Scientist: The target is a YciI family protein from Ohtaekwangia sp., possibly just one domain of it, and the binder is a nanobody.

Target: MFFLYKLIPPRPTFAQDMTDQERTIMQEHIVYWTNLINARTGVLFGPVFDPGGVWGLGILETDSLEAAENICREDPAVKTGLNTFQVMQMHIGQIRA

Starting nanobody: QVQLVETGGGLVQAGGSLRLSCAASGNISSIIIMGWFRQAPGKQRELVAAITIAGNTNYADSVKGRFTISRDNTKGSVYLQMNSLKPEDTAVYYCAAQTIDPDLLLDRYWGRGTQVTVSS

Structure prediction before any mutation:
Amino acid sequence: MFFLYKLIPPRPTFAQDMTDQERTIMQEHIVYWTNLINARTGVLFGPVFDPGGVWGLGILETDSLEAAENICREDPAVKTGLNTFQVMQMHIGQIRA
Amino acid sequence: QVQLVETGGGLVQAGGSLRLSCAASGNISSIIIMGWFRQAPGKQRELVAAITIAGNTNYADSVKGRFTISRDNTKGSVYLQMNSLKPEDTAVYYCAAQTIDPDLLLDRYWGRGTQVTVSS
């Protein structure tokens, strides 16, 4: 099953004006998602340059919504309370090799 | 690694204009946000303006409507048009770049700075 993960910043300008402490947490977030990609649980992740503010995208392959939610709650960005998240089931129509 | 070089600073009378330029070199394809910070004597460095690779802009309240940030995506350059300058805009202006790769979210790259002095 595939899931869309939306990482919601604490403010619209977060990507531009992170504090040093916030940046440390986001570095841990990158390591977390890089490990998910290497384990093939994560499909991709990265920032979305939305005009209303930059937010984080992730795509997961897991066995259930509950498994996807557990993975997202363990993201350092979420676990520390710095960001919130949404998770929704999706379907991959096509993906390139 | 990214290297940043600022140009265009100088002395100007209040109400005047200056245009700052910042040229990036090195791994410029990894840059996702560029911007300008400033530091006046005895004050902390503060964000002035930033622009993302998608063109999203952000400005400090103190410069909104007077300063305009722009970016040439093909050259890795960022510009700051500063109009209606005030003595309180006097500071060293630093170009900054933020990059994405697994090791670099924690790093911002800084230029050496360029002095802007606004006389009354």

Where is the site?

Colleague: It spans helical target residues from A15 to T34 and loop residues including T13, M18 and F49. Both chains are numbered sequentially, without an antibody scheme. All structures and binding outcomes here are computed, not measured.

Scientist: The starting nanobody is our baseline. What does I100T in CDR3 do?

Colleague: I100 only grazes the target's P47, yet the mutation is predicted to weaken binding. No reliable pose emerges, and so faint a contact hardly explains the loss.

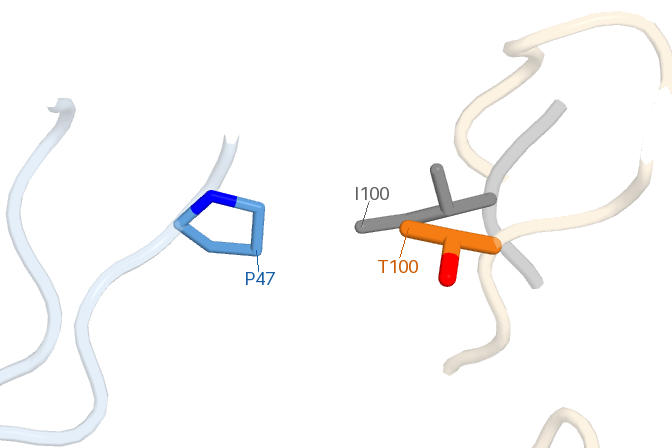
I100T near target P47, with the old side chain gray, the new one orange and target residues blue. Here and below, any dashes link polar atoms that lie close in one sampled model; a bond that most other predictions lack is treated as absent in the text.

Scientist: And R108W, also in CDR3?

Colleague: R108 rests against the target's R23, despite their like charges. Predicted affinity falls, and the candidate's placement is uncertain. Removing that repulsion is apparently not enough; a bulky ring may suit this polar patch poorly.

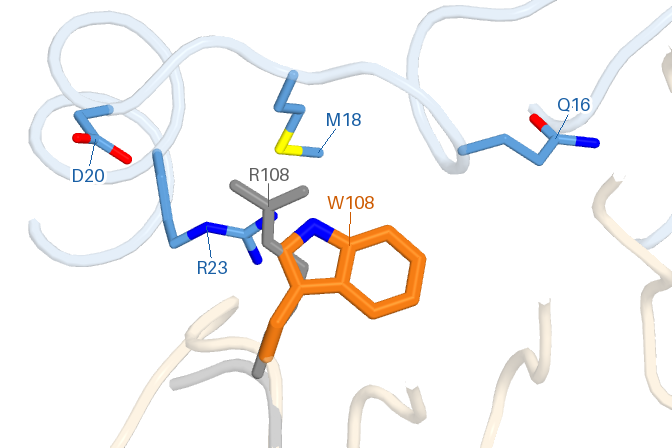
R108W laid onto the earlier pose, with target Q16, M18, D20 and R23.

Scientist: What about I53V in CDR2?

Colleague: I53 lies against the target's F49. Computed binding holds steady. Valine still reaches the ring, so the extra methyl group seems dispensable. The baseline keeps isoleucine.

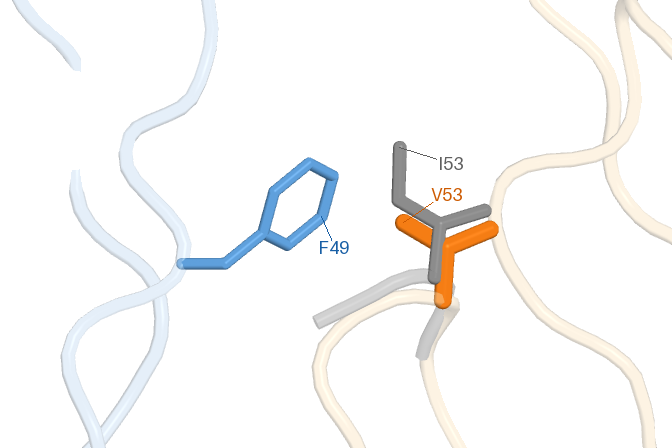
I53V beside target F49.

Scientist: How does D107V in CDR3 fare?

Colleague: D107 just brushes the target's R23. This mutation is predicted to destabilize the complex, leaving no dependable pose. Perhaps a negative charge is useful near that arginine even without close contact.

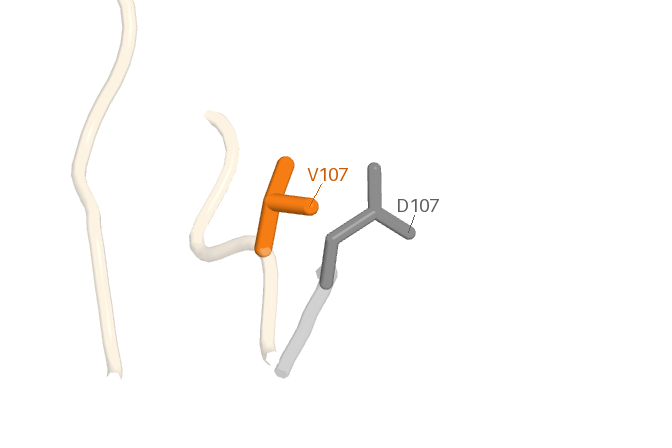
D107V laid onto the earlier pose, with no target residue close enough to draw.

Scientist: What happens with T52D in CDR2?

Colleague: T52 sits against the target's F49. Predicted affinity rises, and this candidate becomes the baseline. D52 keeps that contact, while the binder's N56 now meets target P51. Aspartate is no obvious partner for an aromatic ring, so it may work by adjusting the loop's shape.

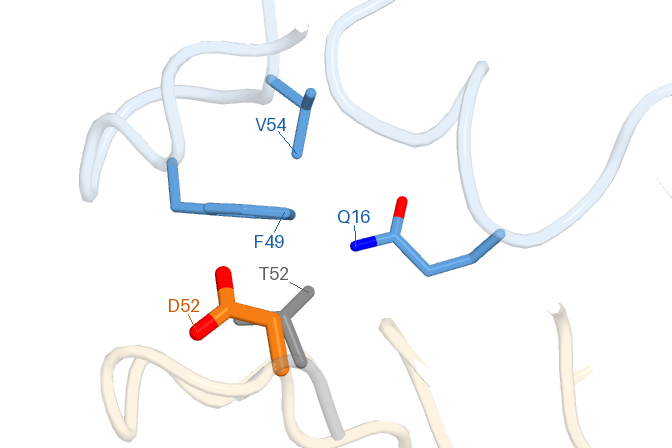
T52D with target Q16, F49 and V54.

Scientist: And L106G in CDR3?

Colleague: In this baseline, L106 nestles against target M18 and R23, and its backbone hydrogen-bonds to Q27. Computed binding goes down sharply, with no convincing pose. Glycine probably gives up nonpolar contact and loosens the backbone that makes the bond.

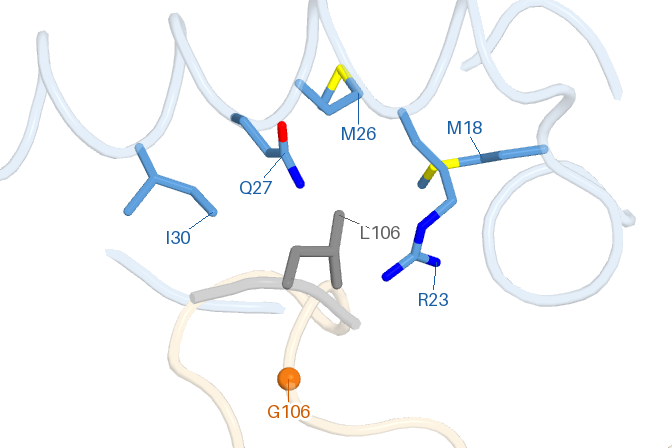
L106G with target M18, R23, M26, Q27 and I30.

Scientist: What does Q98N do in that loop?

Colleague: Q98 hydrogen-bonds to the backbone of target A15 and leans on Q16. Predicted affinity is essentially unchanged. The shorter amide keeps the bond but leaves Q16, and the binder's R108 stops resting on R23. Those lost contacts seem to matter little. Q98 stays.

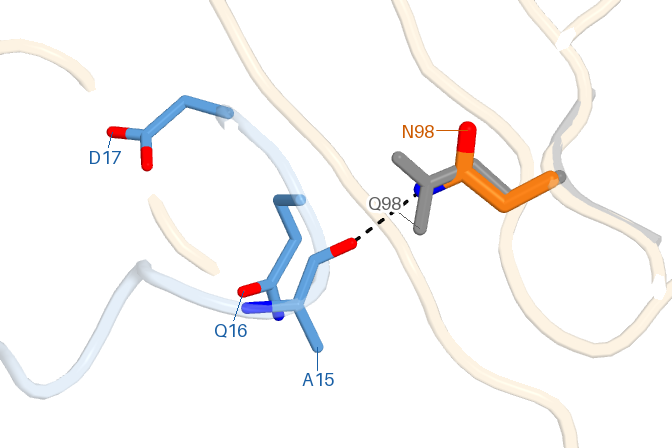
Q98N with target A15, Q16 and D17.

Scientist: How about R108T?

Colleague: Besides lying against target R23, R108 now hydrogen-bonds to the backbone of M18. The mutation is predicted to weaken binding greatly, and the pose is unresolved. Since tryptophan also loses ground, arginine's long reach and hydrogen-bonding tip probably outweigh the nearby like charge.

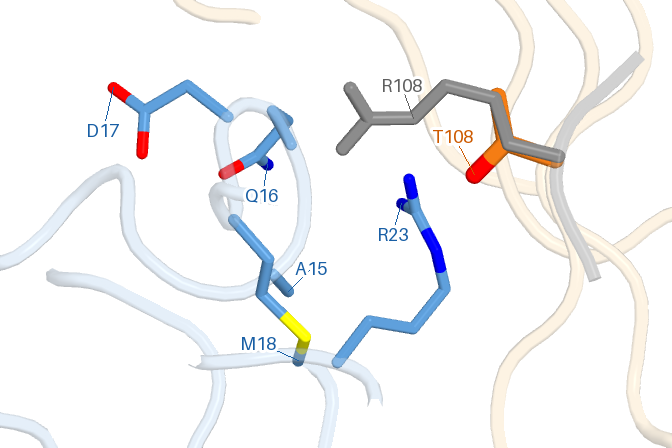
R108T laid onto the earlier pose, with target A15, Q16, D17, M18 and R23.

Scientist: And I32F in CDR1?

Colleague: I32 also contacts the target's F49. Computed binding barely moves. Phenylalanine touches the same residue, suggesting room for a larger hydrophobic group but no reward for it. The baseline keeps I32.

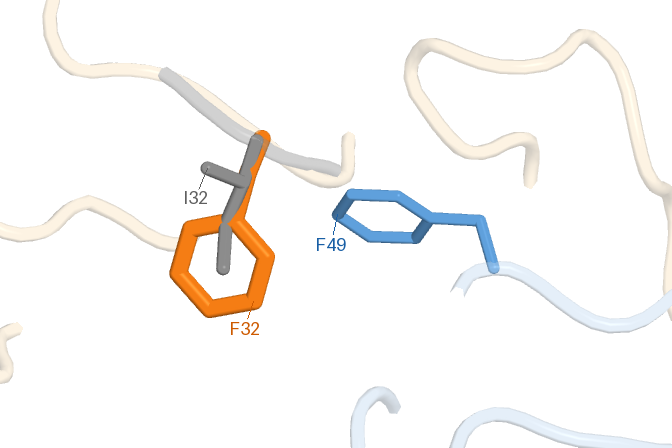
I32F beside target F49.

Scientist: What comes of Q98W?

Colleague: It replaces the glutamine that bonds to target A15 and touches Q16. Predicted affinity falls. Tryptophan keeps both interactions, so the contacts don't explain the drop. Given that asparagine is tolerated, bulk may be the problem.

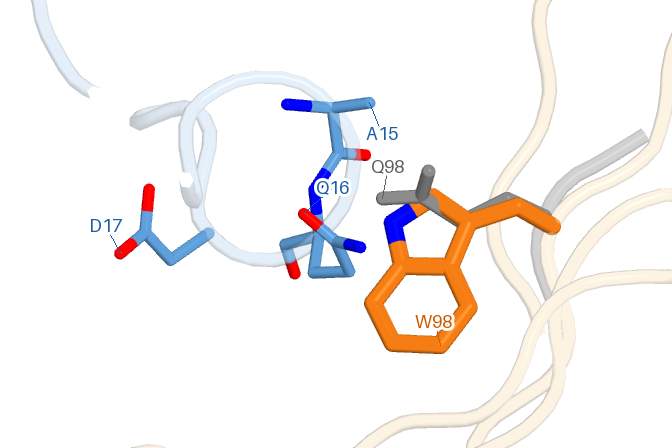
Q98W with target A15, Q16 and D17.

Scientist: What about D52G?

Colleague: D52 lies against the target's F49. The mutation is predicted to destabilize the complex severely, and no trustworthy pose remains. Threonine and aspartate both offer a side chain to that ring; glycine has none and may make CDR2 too flexible.

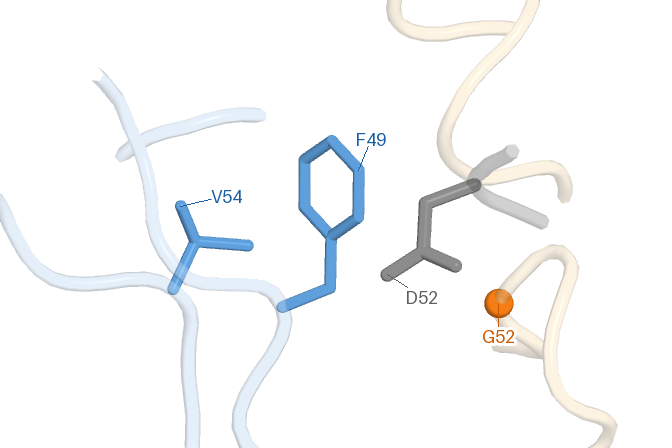
D52G with target F49 and V54.

Scientist: And I33E in CDR1?

Colleague: I33 fits against target A15 and Q16. Computed binding drops steeply, without a settled pose. Burying a charge against these uncharged residues would likely cost water contacts that nothing replaces.

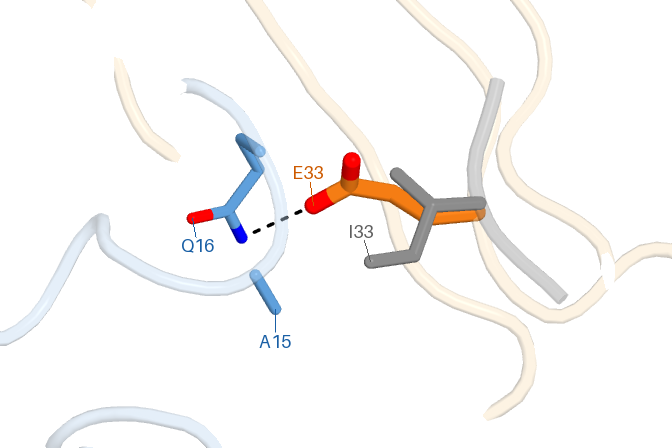
I33E with target A15 and Q16.

Scientist: How does L104Y in CDR3 do?

Colleague: L104 covers target I30 and T34, and its backbone hydrogen-bonds to Q27. Predicted affinity stays about level. Tyrosine merely skims Q27, and the binder's R108 moves away from R23. Relief of that repulsion might offset the lost contacts, though this is uncertain. L104 stays.

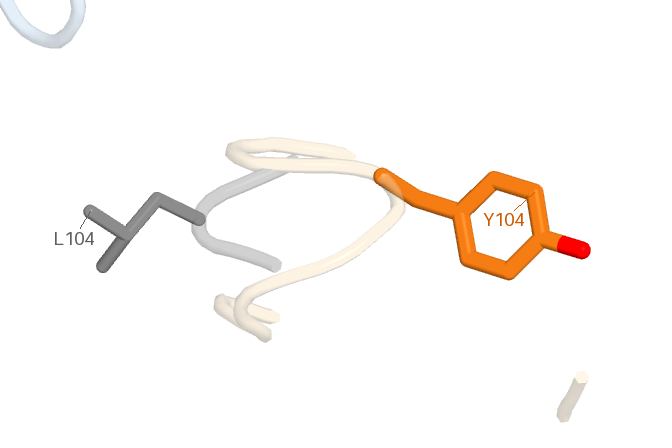
L104Y with the old binder laid onto the new pose and no target residue close enough to draw.

Scientist: What does I33Y do?

Colleague: This again replaces the isoleucine against target A15 and Q16, and it is predicted to weaken binding. Tyrosine keeps those contacts and even adds a hydrogen bond to the Q16 backbone, so the contacts alone don't account for it. Together with glutamate, it suggests a preference for a compact, nonpolar side chain.

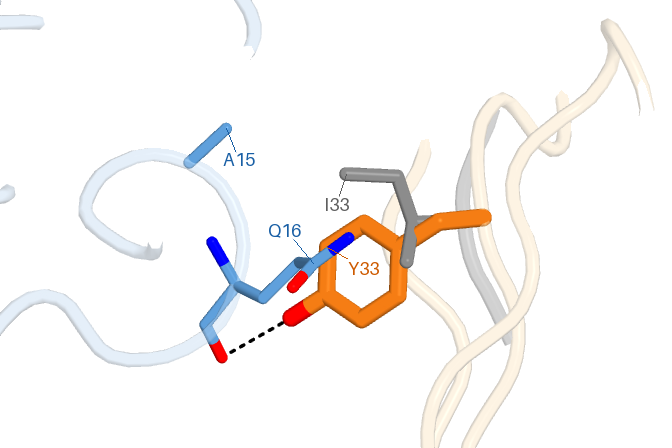
I33Y with target A15 and Q16.

Scientist: And N58T in CDR2?

Colleague: N58 makes only glancing contact with the target's T13. Computed binding goes up, so the mutation joins T52D in the baseline. T58 settles against T13, plausibly because its branched shape and methyl group fit more snugly.

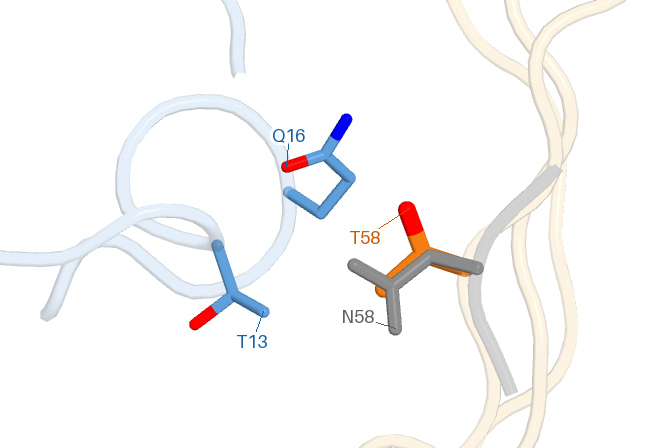
N58T with target T13 and Q16.

Scientist: What about P102R in CDR3?

Colleague: P102 has no lasting contact with the target. The mutation is predicted to stabilize the complex and is carried forward. Arginine finds no consistent partner either, but the binder's framework residue L47 gains contact with target Q16, while L106 loses M18. The effect looks indirect, perhaps because removing proline lets the loop settle differently.

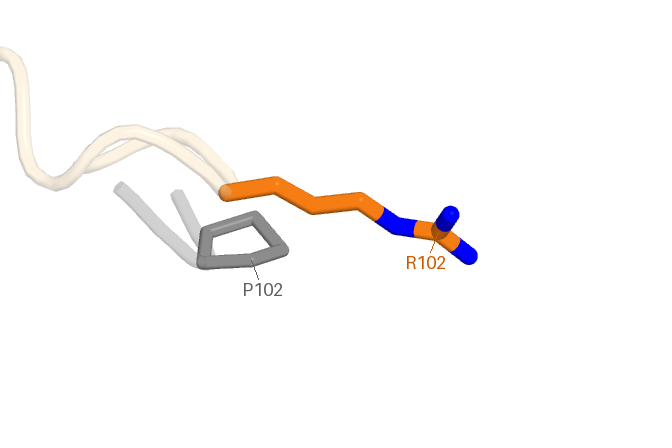
P102R, with no target residue close enough to draw.

Scientist: Which design is best overall?

Colleague: The one carrying T52D, N58T and P102R. Its predicted affinity is far above the starting nanobody's, though the modelled interface is only moderately confident.

Final nanobody: QVQLVETGGGLVQAGGSLRLSCAASGNISSIIIMGWFRQAPGKQRELVAAIDIAGNTTYADSVKGRFTISRDNTKGSVYLQMNSLKPEDTAVYYCAAQTIDRDLLLDRYWGRGTQVTVSS

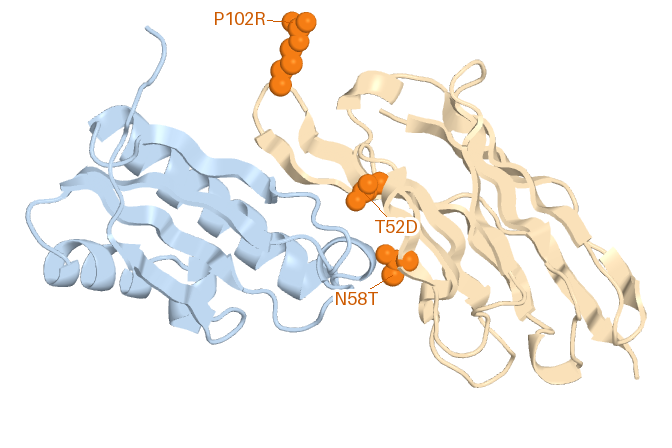
The final complex, with the target pale blue, the binder pale orange and side chains that differ from the start as orange spheres.

Scientist: So what does this target want from a binder?

Colleague: The predictions favor surrounding target F49 with the binder's I32, D52 and I53, with N56 bonding to its backbone and touching P51. Positions 32 and 53 each tolerate another hydrophobic residue, while aspartate does best of those tried at 52.

Along target T13 to D17, they favor threonine at binder position 58, compact nonpolar I33 and an amide at 98 to bond with the A15 backbone. Framework residues F37 and L47, along with CDR2's A50, add contact there.

In CDR3, they favor keeping I100, L106, D107 and R108, and choosing arginine over proline at 102. In the final model, the L104 and L106 backbones bond to target Q27, D107 forms a salt bridge with R23, and R108 pairs with D20 while bonding to the M18 backbone.

The changes they disfavor are glycine at 52 or 106, glutamate or tyrosine at 33, tryptophan at 98, threonine at 100, and the uncharged replacements tried at 107 and 108.